The target was a DUF4864 domain-containing protein.

Target sequence: MRNWVFGCLAAVSLATSAGAQEALRPVPGIEDVIRQQMQAFSQEDVATAFGFASPGIQGMFGSAGNFGRMVREGYPMVWDNDSLRFGELREIEGGLWQQVIVTDESGALHSLDYRMEQIDGEWRIAGVQILRAPALSA

Starting minibinder sequence: MTPEEILRAIFELSKGLKADNRAEVYRMLSQIYEALEKVERAARENLEKYPEYARELAELLRQVAEIFERDAAQ

Predicted starting complex, target first:
Amino acid sequence: MRNWVFGCLAAVSLATSAGAQEALRPVPGIEDVIRQQMQAFSQEDVATAFGFASPGIQGMFGSAGNFGRMVREGYPMVWDNDSLRFGELREIEGGLWQQVIVTDESGALHSLDYRMEQIDGEWRIAGVQILRAPALSA
Amino acid sequence: MTPEEILRAIFELSKGLKADNRAEVYRMLSQIYEALEKVERAARENLEKYPEYARELAELLRQVAEIFERDAAQ
Repeated sequence: MRNWVFGCLAAVSLATSAGAQEALRPVPGIEDVIRQQMQAFSQEDVATAFGFASPGIQGMFGSAGNFGRMVREGYPMVWDNDSLRFGELREIEGGLWQQVIVTDESGALHSLDYRMEQIDGEWRIAGVQILRAPALSA
Repeated sequence: MTPEEILRAIFELSKGLKADNRAEVYRMLSQIYEALEKVERAARENLEKYPEYARELAELLRQVAEIFERDAAQ
């Protein structure tokens, strides 16, 4: 019976979930960290927003000021948006990725992928990528 | 040189780009950082995926070079 869990789906092959992007159960701690960073950006509190970044990101930019400038210029929809929703959480090649959908002030949807790390029991944002327009119909 | 140091250098050099081109590079930094870490790890650990990761990095670096070339032509 267990050999049929994906056997109906040709399971034998398969379990080759590497890169399969199987959706994980939501993790409230991940969603909370992303929400808090977005809230900090909306208040122009780059020092607080920088605190949610991973040590690698913090080292890369060296200061909250540099980080804030990068976000404002490169990710204006993260800096300033009207709404936030969470899509799938997936593990990809040992990295943990949370999809995030924001609506910018013009009403346009942007899909983002947030790389998450847990460091000393705390979730940190280790990278952000803009996803192609997508899974949502326009 | 660490991936962080390489990215910091790209970030600093990008400050001289025109705003639209600079924003484009800023949106690539996360991918470049991840690609650099994957290549470094694969080289250190002799991972079978090294050629795949190296090609991913090469493509990202080509895109950055293209942005700098375009900026210089403006």

All structures and binding effects described here came from computation, not from experiment.

Serine in place of the binder's Glu52 was predicted to be neutral. The glutamate, on helix 3, had sat near the target's Glu93, while serine made no stable contact with the target. Separating the two negative charges brought no evident gain, and the starting design was retained.

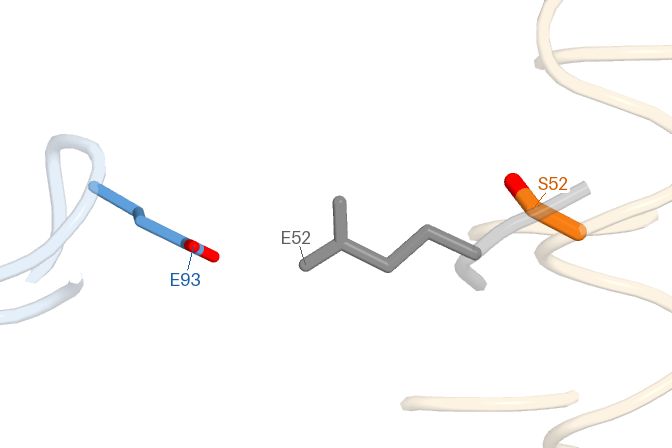
Serine in place of Glu52 near target Glu93, with the old side chain in gray, the new one in orange and the target in blue. Throughout, dashed lines are the polar contacts of just the one model drawn; the description keeps to bonds found in a majority of the models.

With glutamine in place of Tyr26, computed binding went down sharply. The tyrosine, on helix 2, had rested against target Met70 and Glu73. The mutant could not be placed reliably on the target, so the importance of the lost ring could only be inferred. Tyrosine stayed.

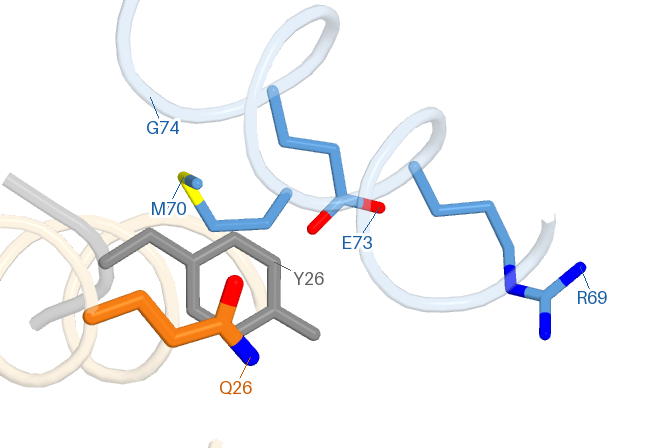
Glutamine in place of Tyr26, with target Arg69, Met70, Glu73 and Gly74.

Glutamine in place of Glu37 was predicted to be beneficial. Both side chains, on helix 2, only grazed target Arg115, so the local contacts did not explain the gain, although the binder's Tyr33 newly reached target Ile57. This became the best design so far, and Gln37 was carried forward.

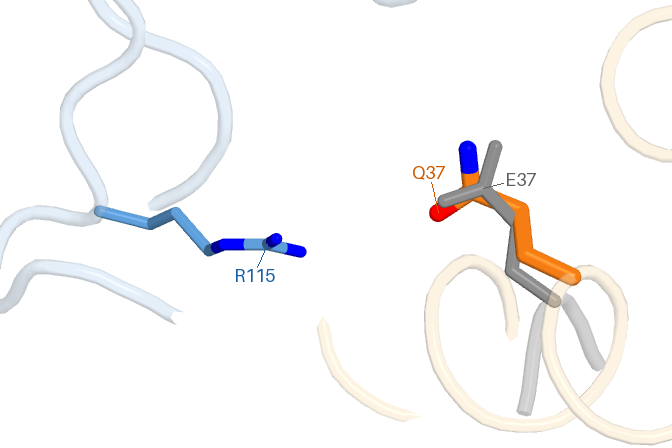
Glutamine in place of Glu37, beside target Arg115.

Proline in place of Glu34 lowered computed binding and was not kept. The glutamate had lain against target Trp97 and Arg115 and formed a salt bridge with the latter, whereas proline held no lasting contact. Lacking a backbone amide hydrogen, proline may also have disturbed helix 2.

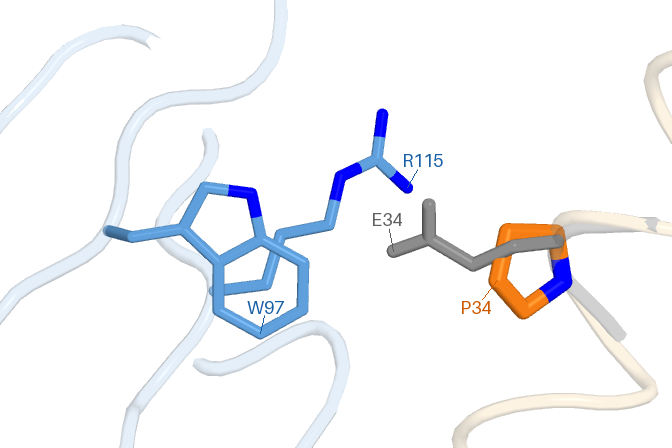
Proline in place of Glu34, with target Trp97 and Arg115.

Isoleucine in place of Arg8, on helix 1, was predicted to be strongly deleterious. Arginine had leaned on target Met60 and Phe61, which isoleucine only brushed, and the binder's Glu34 lost its packing and salt bridge with target Arg115. A rigid, beta-branched side chain may have fitted poorly here despite the hydrophobic surroundings. The mutation was dropped.

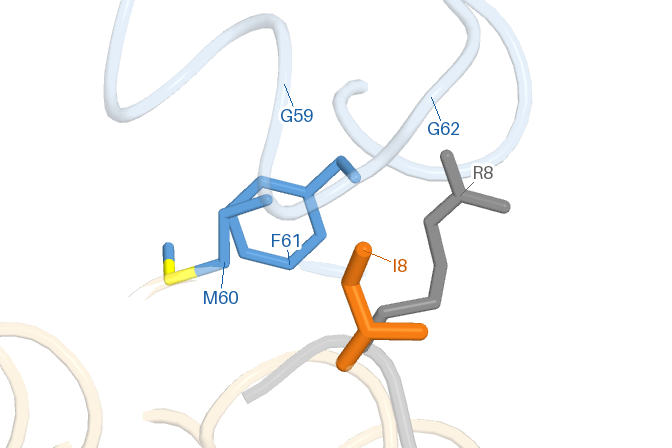
Isoleucine in place of Arg8, with target residues Gly59 to Gly62.

With glutamine in place of Lys15 and histidine in place of Ser30, computed binding went down. Gln15 removed a positive charge near target Arg69 but hardly contacted it. His30 met target Trp97, Gly127 and Gln129, yet lacked the serine's hydrogen bond to the backbone of target Val128. The binder's Tyr33, Glu34 and Lys38 also lost contacts with target Ile57, Trp97 and Glu93, respectively. Crowding by histidine was plausible, but neither mutation was tested alone, and neither was kept.

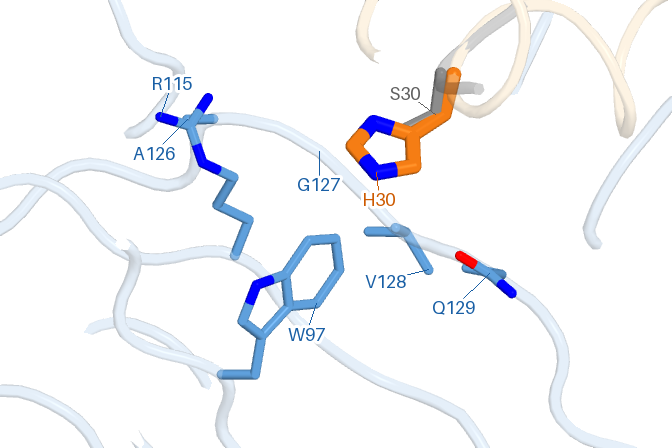
Histidine in place of Ser30, with target Trp97, Arg115 and Ala126 to Gln129.

Asparagine in place of Ala23, together with isoleucine in place of Tyr26, sent computed binding far down. Asn23 settled against target Glu73 and hydrogen bonded to its backbone, where alanine had made only slight contact. Ile26 reached target Met70 but not Glu73. Elsewhere, the binder's Arg8 left target Phe61, and its Arg27 lost a hydrogen bond to the backbone of target Gly74. The pair was set aside, its result consistent with a need for the tyrosine.

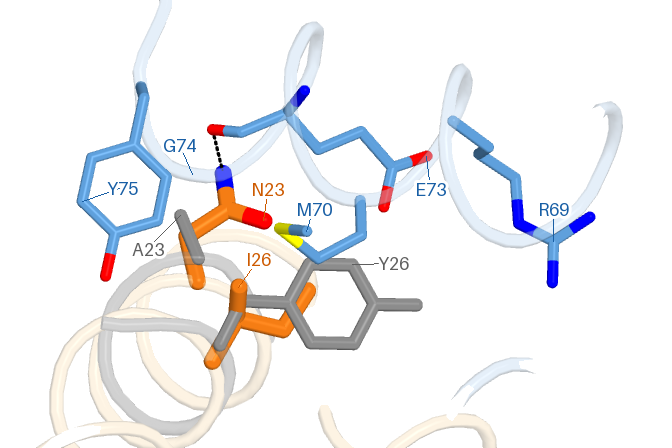
Asparagine in place of Ala23 and isoleucine in place of Tyr26, with target Met70, Glu73 and Gly74.

A design with valine in place of Tyr26 and arginine in place of Gln37 had lower computed binding than the best design so far. Valine likewise kept only target Met70, and the bond from binder Arg27 to target Gly74 again disappeared. Arg37 formed a salt bridge with target Glu117 but brought positive charge close to target Arg115. Either mutation could have contributed, and both were discarded.

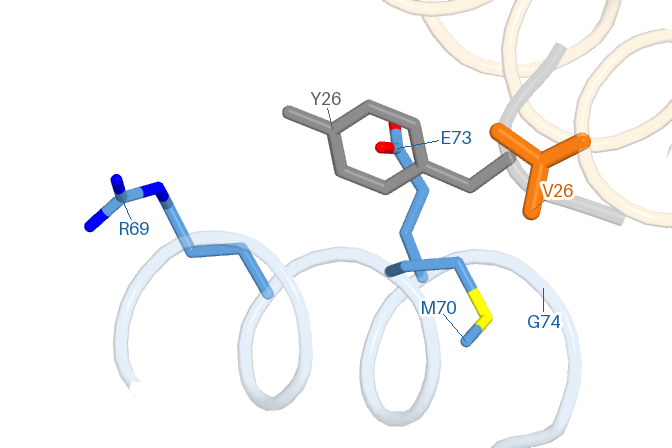
Valine in place of Tyr26, with target Arg69, Met70, Glu73 and Gly74.

Histidine in place of Leu29 and arginine in place of Glu34 were together predicted to be neutral. On helix 2, His29 kept the leucine's contact with target Phe61 and added Met60, Met70 and Tyr75, hydrogen bonding to the last. Arg34 stayed against target Trp97 but gave up Arg115, and the binder's Arg8 and Arg27 lost their packing with target Phe61 and hydrogen bond to Gly74, respectively. Gains and losses may have cancelled, and the pair was not adopted.

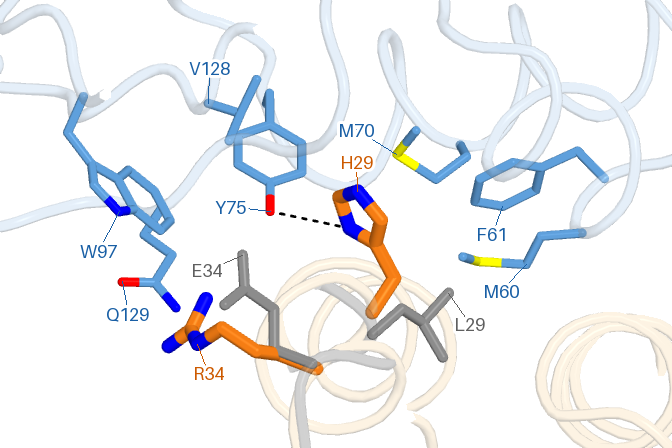
Histidine in place of Leu29 and arginine in place of Glu34, with target Met60, Phe61, Met70, Tyr75 and Trp97.

Serine in place of Glu4, combined with glutamine in place of Arg22, brought computed binding down. On helix 1, Ser4 hydrogen bonded to the backbone of target Gly56, against which the glutamate had rested. On helix 2, Gln22 traded a salt bridge with target Glu73 for a hydrogen bond to target Arg69. The lost charge pair was a possible cause, though not an isolated one, and neither mutation was retained.

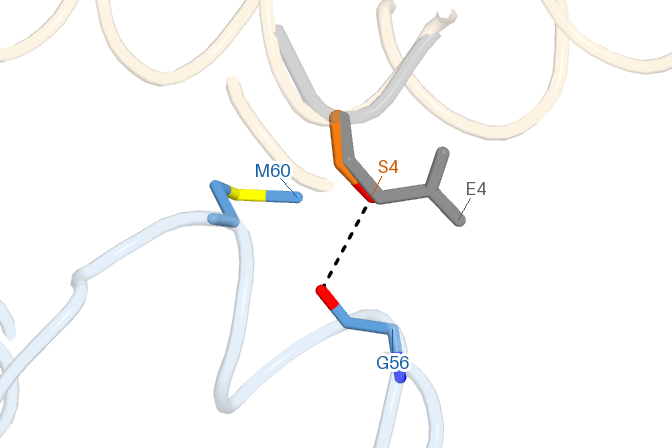
Serine in place of Glu4 near target Gly56 and Met60, with the old binder laid onto the new pose.

Histidine in place of Phe11, on helix 1, was predicted to be deleterious. Both rings lay against target Phe61 and Asn66, but the binder's Arg8 lost contact with target Phe61. The smaller, more polar ring probably suited this partly hydrophobic patch less well, and phenylalanine stayed.

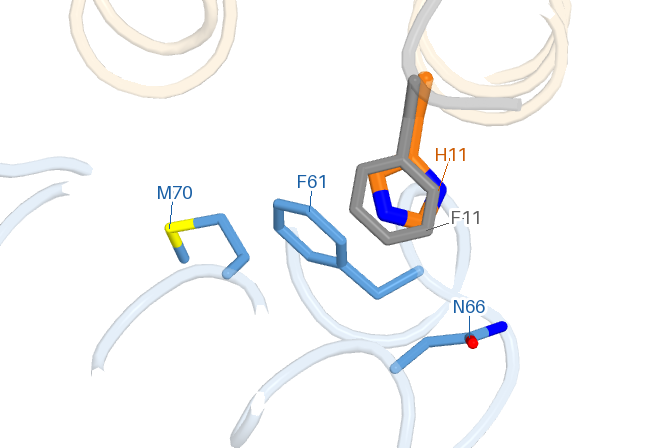
Histidine in place of Phe11, with target Phe61, Asn66 and Met70.

Leucine in place of Tyr33 left computed binding about level. The tyrosine, on helix 2, had covered target Gly56, Ile57 and Met60, and leucine kept only Gly56. New contacts from binder Leu29 to target Met60 and from binder Glu4 to target Gly59 may have compensated. The best design so far was unchanged.

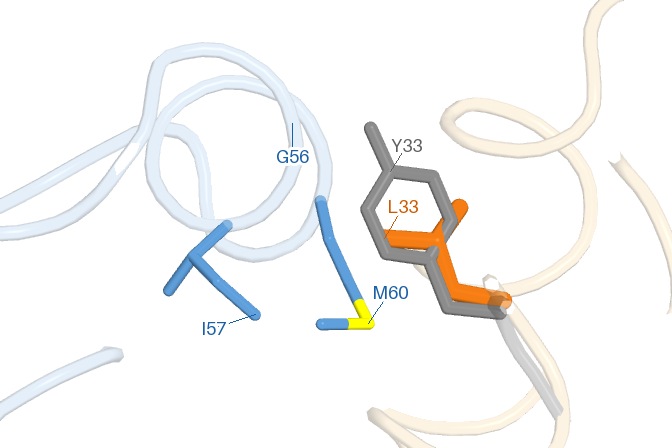
Leucine in place of Tyr33 near target Gly56, Ile57 and Met60, with the old binder laid onto the new pose.

With valine in place of Leu7 and glycine in place of Arg8, computed binding went up. Val7 preserved the contact with target Met60, while Gly8 only skimmed that residue and no longer reached target Phe61. The binder's Phe11 gained contact with target Met70, and its Lys15 and Tyr53 formed hydrogen bonds to target Asn66 and Glu93, respectively. Smaller residues may have let helix 1 seat better, though neither mutation could be credited alone. Both were carried forward with Gln37 in the new best design so far.

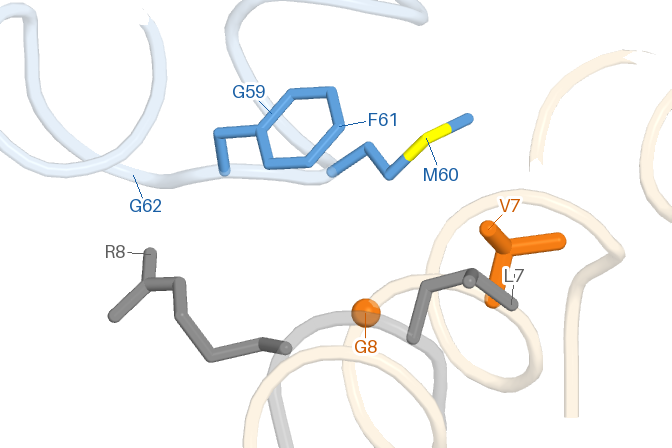
Valine in place of Leu7 and glycine in place of Arg8, with target residues Gly59 to Gly62.

Tryptophan in place of Arg27, on helix 2, was predicted to be deleterious and was not kept. Like arginine, it lay against target Gly74 and Ile130 and hydrogen bonded to the Gly74 backbone. The contacts therefore did not account for the decline.

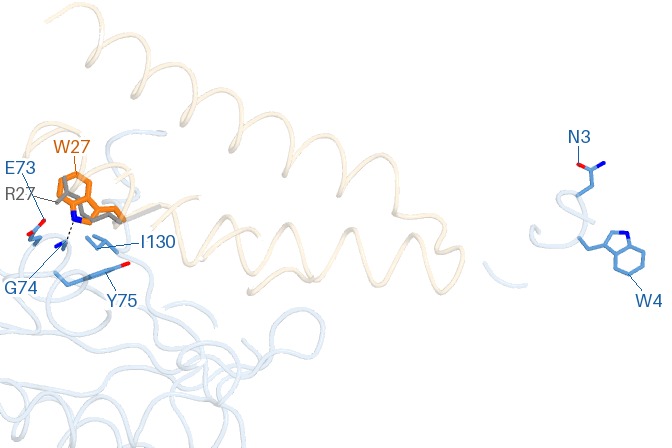
Tryptophan in place of Arg27, with target Glu73, Gly74, Tyr75 and Ile130.

Tyrosine in place of Phe11, paired with glutamine in place of Arg27, made little difference to computed binding. Tyr11 retained the contacts with target Phe61, Asn66 and Met70 and added hydrogen bonding to the side chain and backbone of Asn66. Gln27 reproduced the arginine's interactions with target Gly74 and Ile130. The pair appeared to be tolerated but was not carried forward.

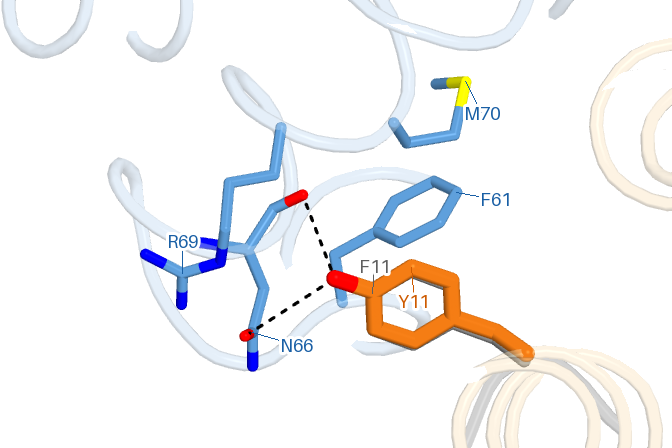
Tyrosine in place of Phe11, with target Phe61, Asn66, Arg69 and Met70.

The combination of tyrosine in place of Arg22 and serine in place of Gln31 was predicted to be neutral. Tyr22 replaced the salt bridge to target Glu73 with packing, and Ser31, also on helix 2, replaced packing against target Gln129 with a hydrogen bond. The binder's Glu12 and Tyr26 gained hydrogen bonds to target Asn66 and Arg69, respectively. The salt bridge thus seemed replaceable in this setting, but the best design so far stood.

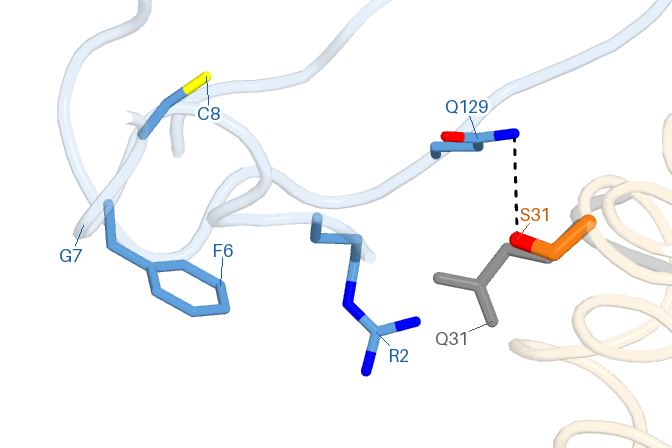
Serine in place of Gln31, with target Gln129, Arg2 and Phe6 to Cys8.

With valine in place of Tyr33, computed binding went down. Tyrosine had contacted target Ile57 and Met60, and valine reached only Met60. Because leucine had been tolerated in an earlier design without touching Ile57, the shorter reach or lower helix propensity of valine was a likelier cause than that lost contact alone. Tyrosine was retained.

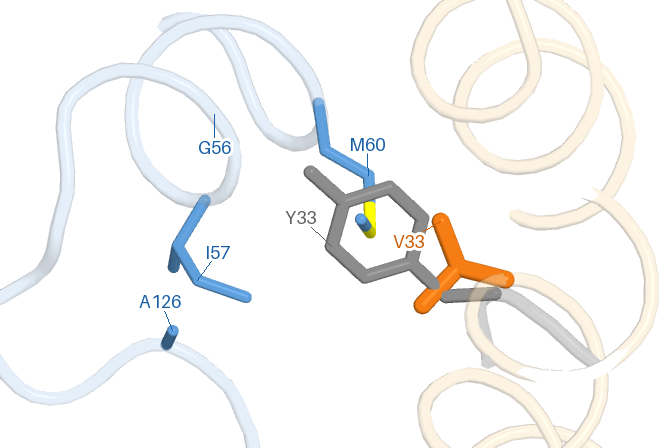
Valine in place of Tyr33, with target Gly56, Ile57, Met60 and Ala126.

The best design of the series carried valine in place of Leu7, glycine in place of Arg8 and glutamine in place of Glu37. Its computed binding was far above that of the starting design, and its interface was predicted with confidence.

Final sequence: MTPEEIVGAIFELSKGLKADNRAEVYRMLSQIYEALQKVERAARENLEKYPEYARELAELLRQVAEIFERDAAQ

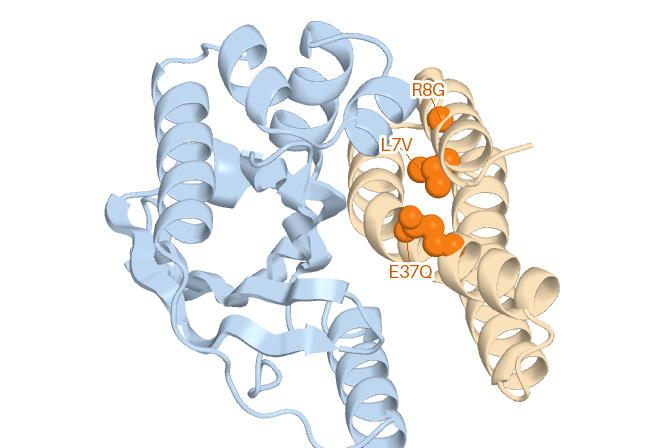
The final complex, with the target in pale blue, the binder in pale orange and the side chains that differ from the start as orange spheres.

Overall, the predictions favored a binder that covered the target's hydrophobic Ile57, Met60, Phe61 and Met70 from helices 1 and 2. They most clearly favored Tyr26, against target Met70 and Glu73, since every design lacking it fared worse. Position 11 suited phenylalanine better than histidine, with tyrosine tolerated in a paired change, and position 33 suited tyrosine or leucine but not valine. Small residues at 7 and 8 were favored as a pair, as was uncharged glutamine at 37.

Around this core, the favored design hydrogen bonded to the target backbone through Arg27 and Ser30, and paired its Arg22 with target Glu73, its Glu34 with target Arg115, and its Lys38 and Lys49 with target Glu93. Positions 22, 27, 29, 31 and 34 accepted some paired mutations that preserved contact with the target, without predicted gain. The predictions argued against isoleucine at 8, tryptophan at 27, proline at 34 and, less certainly, a bulky residue at 30.